# Predicted Effects of Antibody Fv Replacements Against Translation Initiation Factor IF-1

The surface of translation initiation factor IF-1 covered by this antibody Fv combined strand and loop residues. Greasy side chains lay mostly under the light chain (LC), while a stretch of exposed backbone ran beside the third loop of the heavy chain (HC). Every binding effect reported here was computed from structural models; none was measured.

Target sequence, IF-1: MSKKDVIELEGTIVEALPNAMFKVELENGHTILGHISGKMRMNYIKILPGDGVTVQISPYDLSRGRIVYRKKN

Starting Fv, HC then LC: VH: EVQLVESGGNLVQPGGSLRLSCEVSGFTLSSYAMSWVRQAPGQGLEWLSIIFATGKIKYAESVKDRFTISRPDSKNTLYLQMNSLRAEDTGTYFCARGMKNKVTSLDVWGQGTTVTVSS VL: DIQMTQSPSSLSASVGDRVTITCQASQDILLFLNWYQQKPGKAPKLLIYGASNLHTGVSSKFSGSGSGTHFTLTISSLQPEDIATYYCQQVFKLPTSFGGGTKVEIK

The two are predicted to dock like this:
């Protein structure tokens, strides 16, 4: 398995935190700390608890991720 | 300090029912995800069920519709109600606590209670 | 569902030997892999979480490595107190699942 870059996973926003951080629950029930991507900030994408999101995480650090996409209902 | 103690294991006939208890101390039960895991004699570990801190519940397919996990608010006790028991349900049943934010990574275990399903 | 295959199923080694146990996942699980030790007649004990993170209070003689589908647990110097069965567990998806175990004995 050749993995040098981030992996994308689906999650659900559980809680908004200070400094544009979010608690994201993955499908396995585990939670990570997510921050919104610069592109999403620049496009004024709002993220609320309950939203489905795509997060990029490193296969070598599962505790943090970058939120790159908000799933439309 | 942090402790889990299972009880209620017994000898039962096929088709019977049994309720297992897991009494906790040293932490707030409702703040953690809790799981039941069983081990048949001489065999490996099988995850059965989880109740999340939020109260959401999931079951392994092998026990869905026969087993019920519960956590009454007024008690420091996790339960597993087992109905329609079969010979293959024989084993040692552990309750286990999930780590914060890693809910299926089980950092505290009880010593287990033994269930035997036999004619 | 994700199957976990451990090898070997059992092994026998001498005191002081370096022991390596492997675990293979049926699909990519990134680093969502734990290791447990279970001594005879006792409950399992968490050793490693997230493939390589030593759980609090666990001896540094244990180390974990790997990602994706192939993982290893290493015991740097086997001692009599390490006689146990070792299990890997994937925590990538529900239902979570364990490997079949590796029984470690002293020659």
């Amino acid at each position: 398995m050749s993995k040098k870059d981030v992996i994308e996973l689906e999650g659900t926003i559980v809680e908004a935190l200070p400094n544009a951080m979010f608690k994201v629950e993955l499908e396995n029930g585990h939670t990570i700390l997510g921050h919104i991507s610069g592109k999403m900030r620049m496009n004024y994408i709002k993220i609320l608890p309950g939203d489905g999101v795509t997060v990029q995480i490193s296969p070598y650090d599962l505790s943090r991720g970058r939120i790159v996409y908000r799933k439309k209902n | 300090e942090v402790q889990l103690v299972e009880s209620g294991g017994n000898l039962v006939q096929p088709g019977g029912s049994l309720r297992l208890s897991c009494e906790v101390s040293g932490f707030t039960l409702s703040s953690y995800a809790m799981s039941w895991v069983r081990q048949a004699p001489g065999q490996g570990l099988e995850w059965l069920s989880i109740i999340f801190a939020t109260g959401k519940i999931k079951y392994a397919e092998s026990v869905k519709d026969r087993f019920t996990i519960s956590r009454p608010d007024s008690k420091n006790t996790l339960y597993l109600q087992m109905n329609s028991l079969r010979a293959e349900d024989t084993g040692t049943y552990f309750c286990a606590r999930g780590m914060k934010n890693k809910v299926t990574s089980l950092d505290v275990w009880g010593q287990g209670t033994t269930v035997t399903v036999s004619s | 569902d994700i199957q976990m295959t451990q090898s070997p199923s059992s092994l026998s080694a001498s005191v002081g030997d370096r022991v390596t146990i492997t675990c293979q996942a049926s699909q990519d699980i990134l680093l969502f892999l734990n290791w447990y030790q279970q001594k005879p007649g006792k409950a399992p004990k968490l050793l490693i979480y997230g493939a390589s993170n030593l759980h609090t209070g666990v001896s540094s003689k244990f180390s974990g490595s790997g990602s994706g589908t192939h993982f290893t647990l290493t015991i740097s110097s086997l001692q009599p107190e390490d006689i146990a069965t070792y299990y890997c567990q994937q925590v990538f998806k529900l239902p979570t699942s364990f490997g079949g175990g590796t029984k470690v004995e002293i020659k």

Residue numbers count sequentially along each chain and follow no antibody numbering scheme. In the starting model, HC F52 packed against target G29, and HC N101, K102, V103 and T104 lined target G29, H30 and T31. On the LC side, L30, L31 and F32 covered target I7, L26, P59, Y60 and L62, while V91 and F92 reached N28, H30 and L9. Each variant below was compared with the working design, meaning the best design up to that point.

## 1. LC K93→P

Variant 1 carried a single replacement in CDR-L3, LC K93→P, and came out behind the working design in the prediction. K93 had made only slight contact with target N28. The model gave no reliable placement for P93, so its new contacts could not be read. Proline removes lysine's positive charge and stiffens the backbone, and either change may have contributed. K93 stayed.

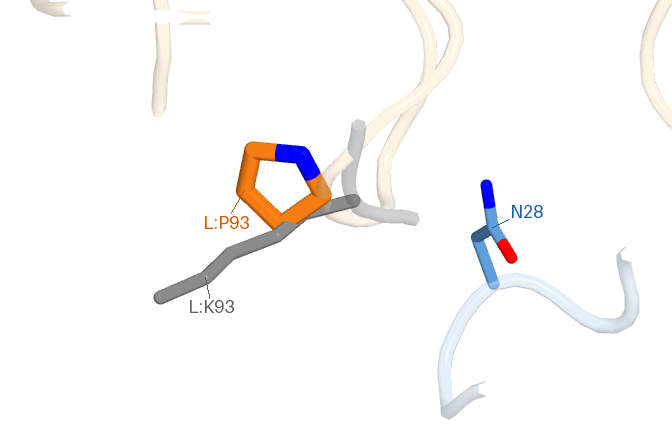
LC K93→P beside target N28, with the old side chain in gray, the new one in orange and the target residue in blue. Each close-up shows one of several predicted models, with close polar atoms joined by dashes; the discussion ignores those that don't recur across predictions.

## 2. LC F92→Y

The replacement LC F92→Y, also in CDR-L3, came out level with the working design in the prediction. Both side chains packed on target L9, and both residues kept a backbone hydrogen bond to N28. Elsewhere, LC F32 lost its packing on L26, at no visible cost. Tyrosine retains phenylalanine's aromatic ring, which probably explains why so little changed. With no predicted gain, F92 was kept.

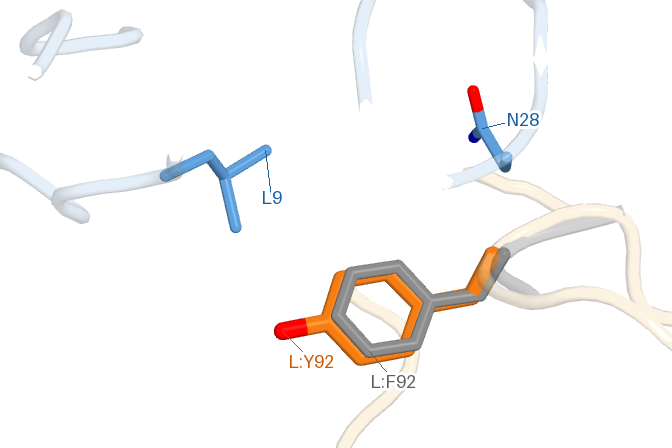
LC F92→Y with target L9 and N28.

## 3. LC L31→I

In CDR-L1, LC L31→I was tested alone, and the variant fell behind in the prediction. L31 had packed on target P59, Y60 and L62, a largely greasy patch. No dependable pose was obtained for I31. Isoleucine is as greasy as leucine but branches closer to the backbone, so side-chain shape, rather than polarity, is the likelier reason. The working design retained L31.

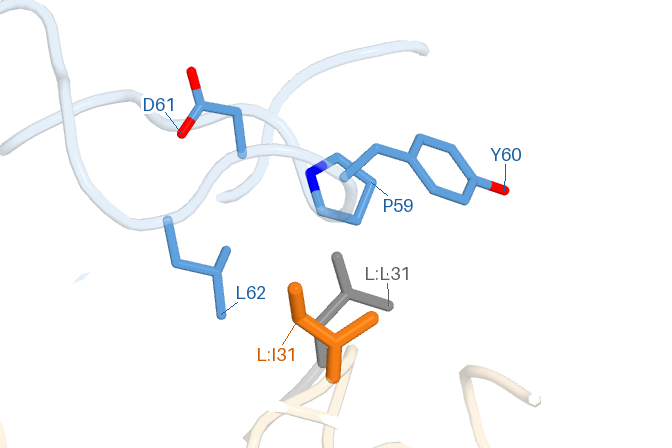
LC L31→I with target P59, Y60, D61 and L62.

## 4. HC N101→L

Variant 4 placed leucine in CDR-H3 through HC N101→L, and the prediction ranked it about even with the working design. N101 had paired backbone to backbone with target T31, formed a further hydrogen bond to T31 and packed against it. L101 preserved the backbone pairing and the packing but lost the further bond. LC F32 also lost its contact with L26. The retained backbone pairing may have mattered more than the side chain's polarity. N101 remained in place.

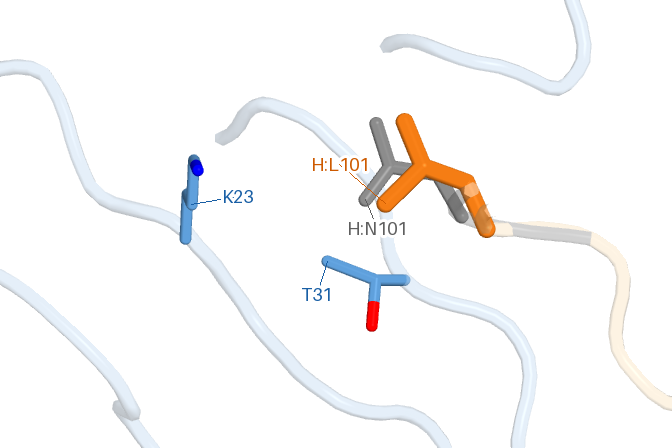
HC N101→L with target K23 and T31.

## 5. HC T104→D

HC T104→D, another CDR-H3 replacement, came out behind in the prediction. T104 had formed a backbone hydrogen bond and a second hydrogen bond, both to target H30. D104 had no trustworthy modelled position. Aspartate is close to threonine in size but adds a negative charge, which this spot may have accommodated poorly. T104 was therefore retained.

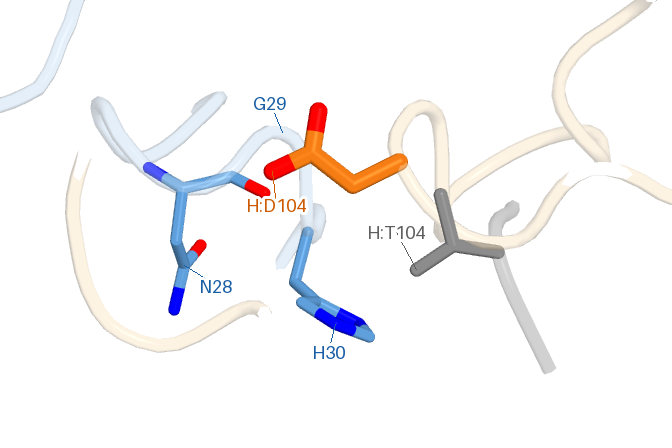
HC T104→D with target N28, G29 and H30.

## 6. LC V91→L

For variant 6, LC V91→L enlarged a greasy side chain in CDR-L3, and the result was behind the working design in the prediction. V91 had packed on target H30 while its backbone bonded to N28. The model could not place L91 with confidence. Leucine is greasy like valine but larger, so limited room is a plausible reason. V91 stayed.

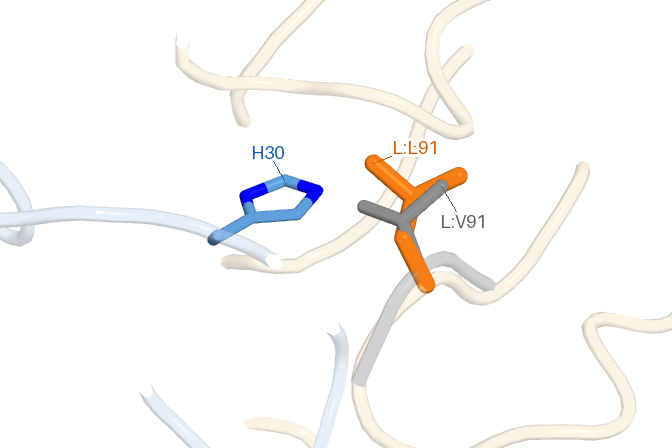
LC V91→L with target H30.

## 7. LC V91→I

The same position was changed again, this time by LC V91→I, and the prediction once more put the variant behind. The contacts at stake were unchanged: packing on target H30 and a backbone hydrogen bond to N28. I91 also lacked a reliable pose. Isoleucine shares valine's branching but is slightly larger, which again fits a limit on size. The working design was unchanged.

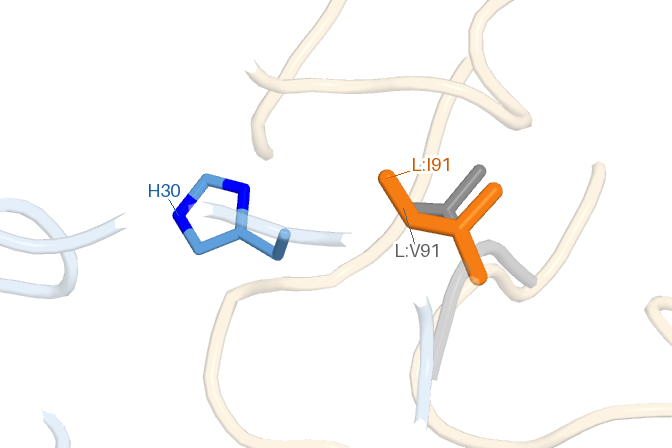
LC V91→I with target H30.

## 8. LC V91→T

LC V91→T exchanged valine for a polar residue of similar size, and the variant came out ahead in the prediction. T91 kept the backbone hydrogen bond to target N28 but no longer packed on H30. Its small size fits the site, yet the listed contacts do not explain the gain, since one was lost and none was added. T91 was carried forward into the working design.

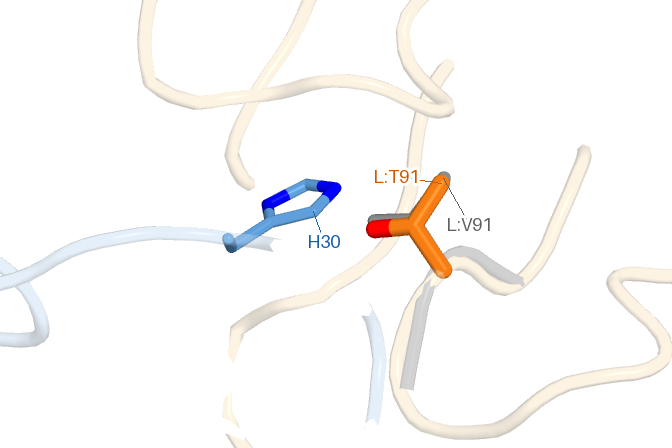
LC V91→T with target H30.

## 9. HC N101→D

With LC T91 now in place, HC N101→D was tested and drew level with the working design in the prediction. D101 kept the backbone pairing with target T31 and the packing against it, but lost N101's further hydrogen bond to T31. As with the earlier leucine, the preserved backbone pairing may have cushioned the change. N101 was kept.

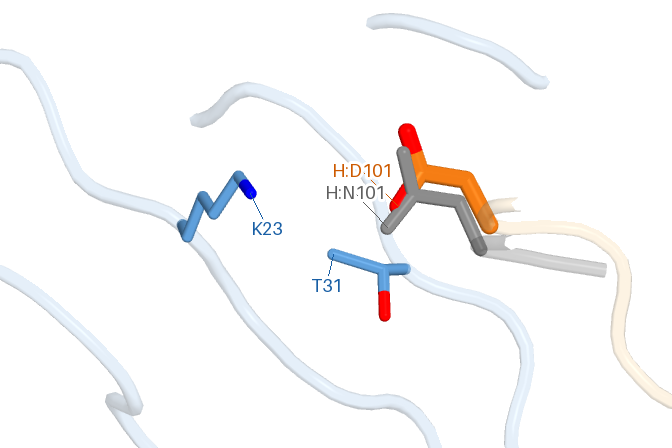
HC N101→D with target K23 and T31.

## 10. HC F52→E / LC L31→W / LC F92→L

Variant 10 combined HC F52→E in CDR-H2 with LC L31→W in CDR-L1 and LC F92→L in CDR-L3. Together they came out behind in the prediction. F52 had packed on target G29; E52 instead lay near E25, which carries the same negative charge. W31 lost L31's contact with Y60 but still packed on P59 and L62, and it added I7, I57 and S58. L92 kept the backbone hydrogen bond to N28 without F92's packing on L9, while LC F32 moved its packing from L62 to L9. Repulsion between E52 and E25 may have hurt, but the three effects could not be separated. None of these replacements was carried forward.

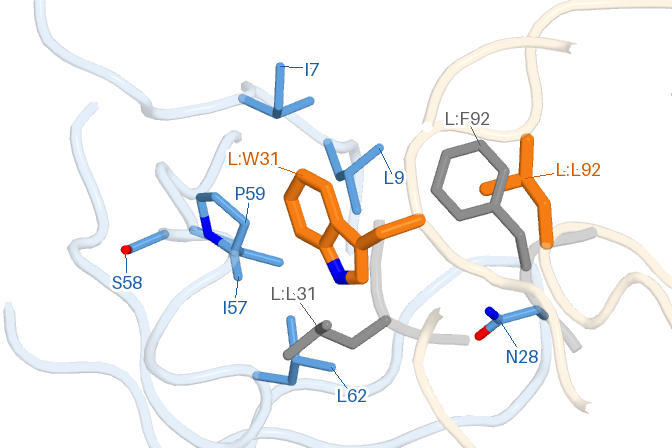
LC L31→W and LC F92→L with target I7, L9, N28, I57, S58, P59 and L62.

## 11. LC K93→L

LC K93→L revisited the edge of CDR-L3, and it too came out behind in the prediction. L93 touched target N28 as lightly as K93 had. HC N101 lost its further hydrogen bond to T31, but earlier N101 variants had lost that bond without falling behind, so it is a weak explanation. Loss of lysine's positive charge is a possible cause, and it applies equally to the proline variant. K93 remained.

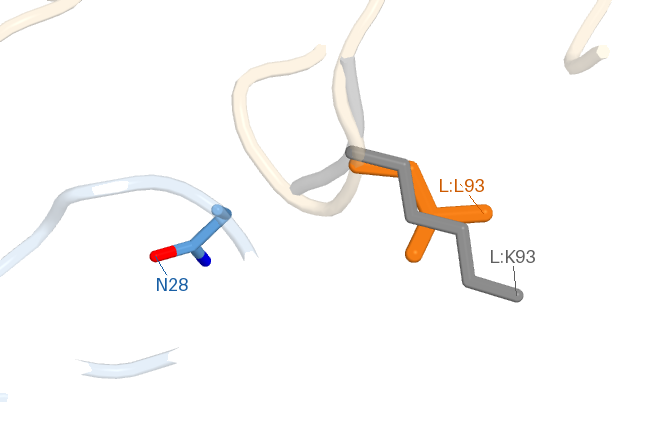
LC K93→L with target N28.

## 12. HC N101→S

A smaller polar side chain was introduced by HC N101→S, and the prediction showed no clear difference from the working design. S101 kept only the backbone pairing with target T31, losing both the further hydrogen bond and the packing. Leucine, aspartate and serine had now all kept this pairing and stayed level, suggesting that the side chain added little here. N101 was retained.

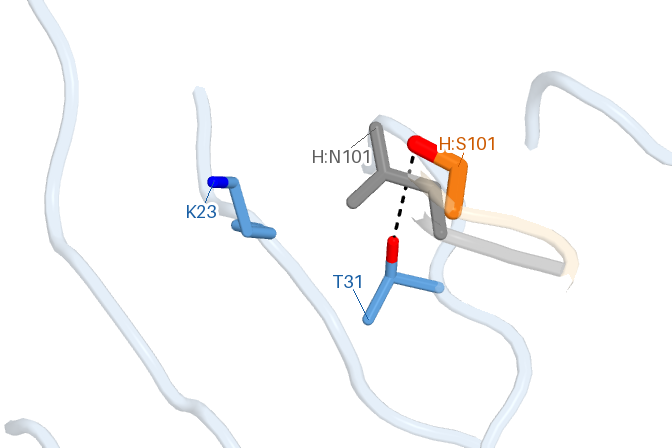
HC N101→S with target K23 and T31.

## 13. LC T91→Q

LC T91→Q kept a polar residue in CDR-L3 but lengthened it, and the variant fell behind in the prediction. T91's contact was its backbone hydrogen bond to target N28. Q91 could not be placed reliably. Glutamine is polar like threonine but larger, so size again offers the simpler explanation. T91 stayed in the working design.

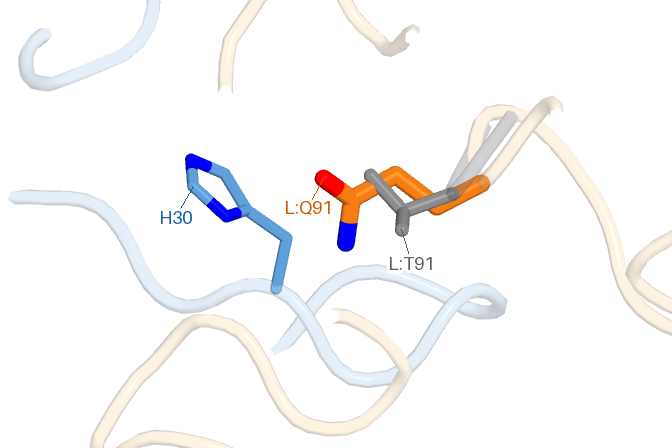
LC T91→Q with target H30.

## 14. LC F32→I

In CDR-L1, LC F32→I removed an aromatic ring, and the variant came out far behind in the prediction. F32 had packed on target H30 and L62 in the working design. No confident placement was found for I32. Isoleucine is greasy but smaller and not aromatic, so the loss of the broad ring is a likely cause. F32 was kept.

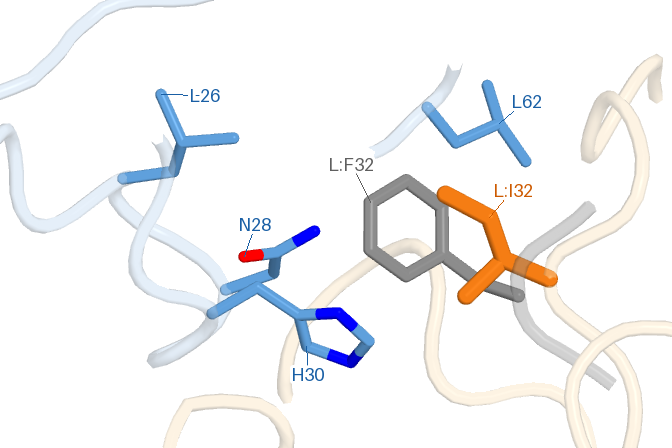
LC F32→I with target L26, N28, H30 and L62.

## 15. HC A33→G / HC N101→D / HC K102→P

Variant 15 joined HC A33→G in CDR-H1 to HC N101→D and HC K102→P in CDR-H3. The set came out ahead in the prediction. Residue 33 had no steady target contact before or after. D101 now packed on target H30 and hydrogen-bonded to H30 and T31, including the T31 backbone. P102 packed on N28, whereas K102 had packed on H30. V103 gained a backbone pairing with N28, while contacts from F52 and V103 to G29, and T104's backbone bond to H30, disappeared.

Proline's rigidity may have favored the rearranged loop. N101→D alone had only drawn level, but the shares of the other two replacements remained unknown. All three were carried forward.

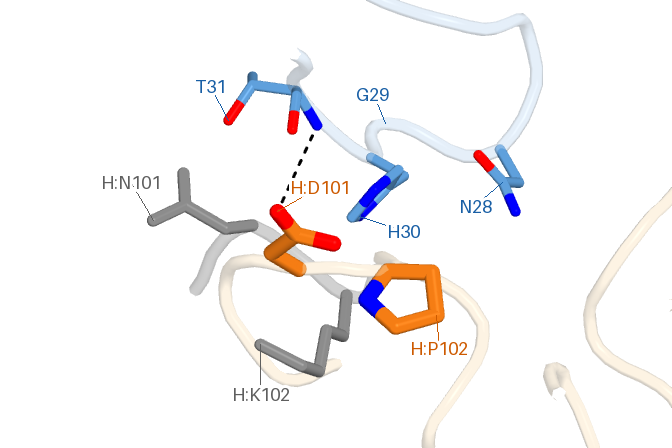
HC N101→D and HC K102→P with target N28, G29, H30 and T31, the old binder being laid onto the new pose.

## 16. LC F92→L

LC F92→L was now tested by itself, and it came out ahead in the prediction. F92 had packed on target L9 in the working design. L92 kept that packing and added a backbone hydrogen bond to N28. Leucine is smaller than phenylalanine but still greasy, which suits contact with L9. L92 was carried forward.

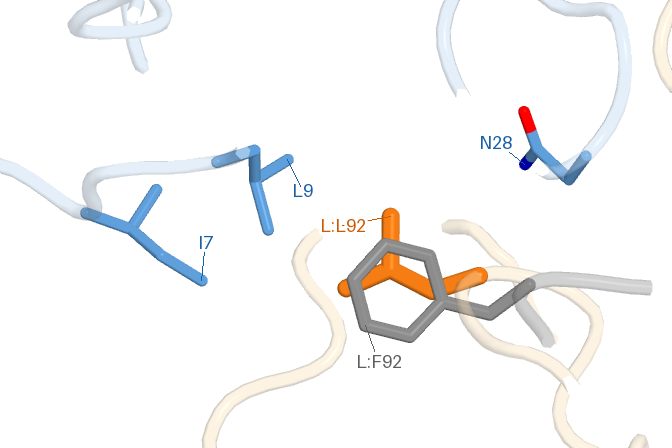
LC F92→L with target I7, L9 and N28.

## Overall best design and what this target wants

The overall best design was variant 16, predicted to be far ahead of the starting Fv. It carried HC A33→G/N101→D/K102→P and LC V91→T/F92→L.

Final Fv, HC then LC: VH: EVQLVESGGNLVQPGGSLRLSCEVSGFTLSSYGMSWVRQAPGQGLEWLSIIFATGKIKYAESVKDRFTISRPDSKNTLYLQMNSLRAEDTGTYFCARGMKDPVTSLDVWGQGTTVTVSS VL: DIQMTQSPSSLSASVGDRVTITCQASQDILLFLNWYQQKPGKAPKLLIYGASNLHTGVSSKFSGSGSGTHFTLTISSLQPEDIATYYCQQTLKLPTSFGGGTKVEIK

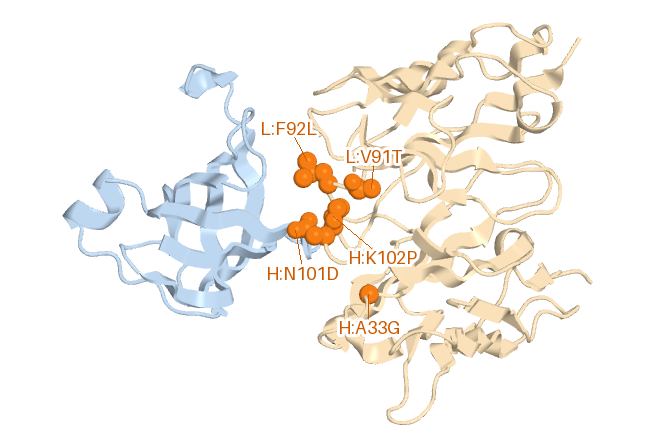
The whole final complex, with the target in pale blue, the binder in pale orange and the side chains that differ from the start as orange spheres.

The predictions favored a greasy LC surface over target I7, L9, I57 and L62. LC L30 packed there but was never varied. At LC 31, leucine outperformed isoleucine; tryptophan was tried only in a losing combination. LC 32 favored phenylalanine's ring over isoleucine. LC 92 accepted phenylalanine or tyrosine, but leucine did better in the final setting.

LC 91 favored small threonine, and the larger leucine, isoleucine and glutamine are best avoided. Lysine at LC 93 was preferred to proline and leucine, although its contact was slight.

Along target N28 to T31, the predictions favored a CDR-H3 that bonds to exposed backbone. HC 101 tolerated varied side chains, with aspartate part of the winning trio. Proline at HC 102 belonged to that trio too, so its own value is unproven. Aspartate at HC 104 is best avoided, as is, more tentatively, glutamate at HC 52 near E25.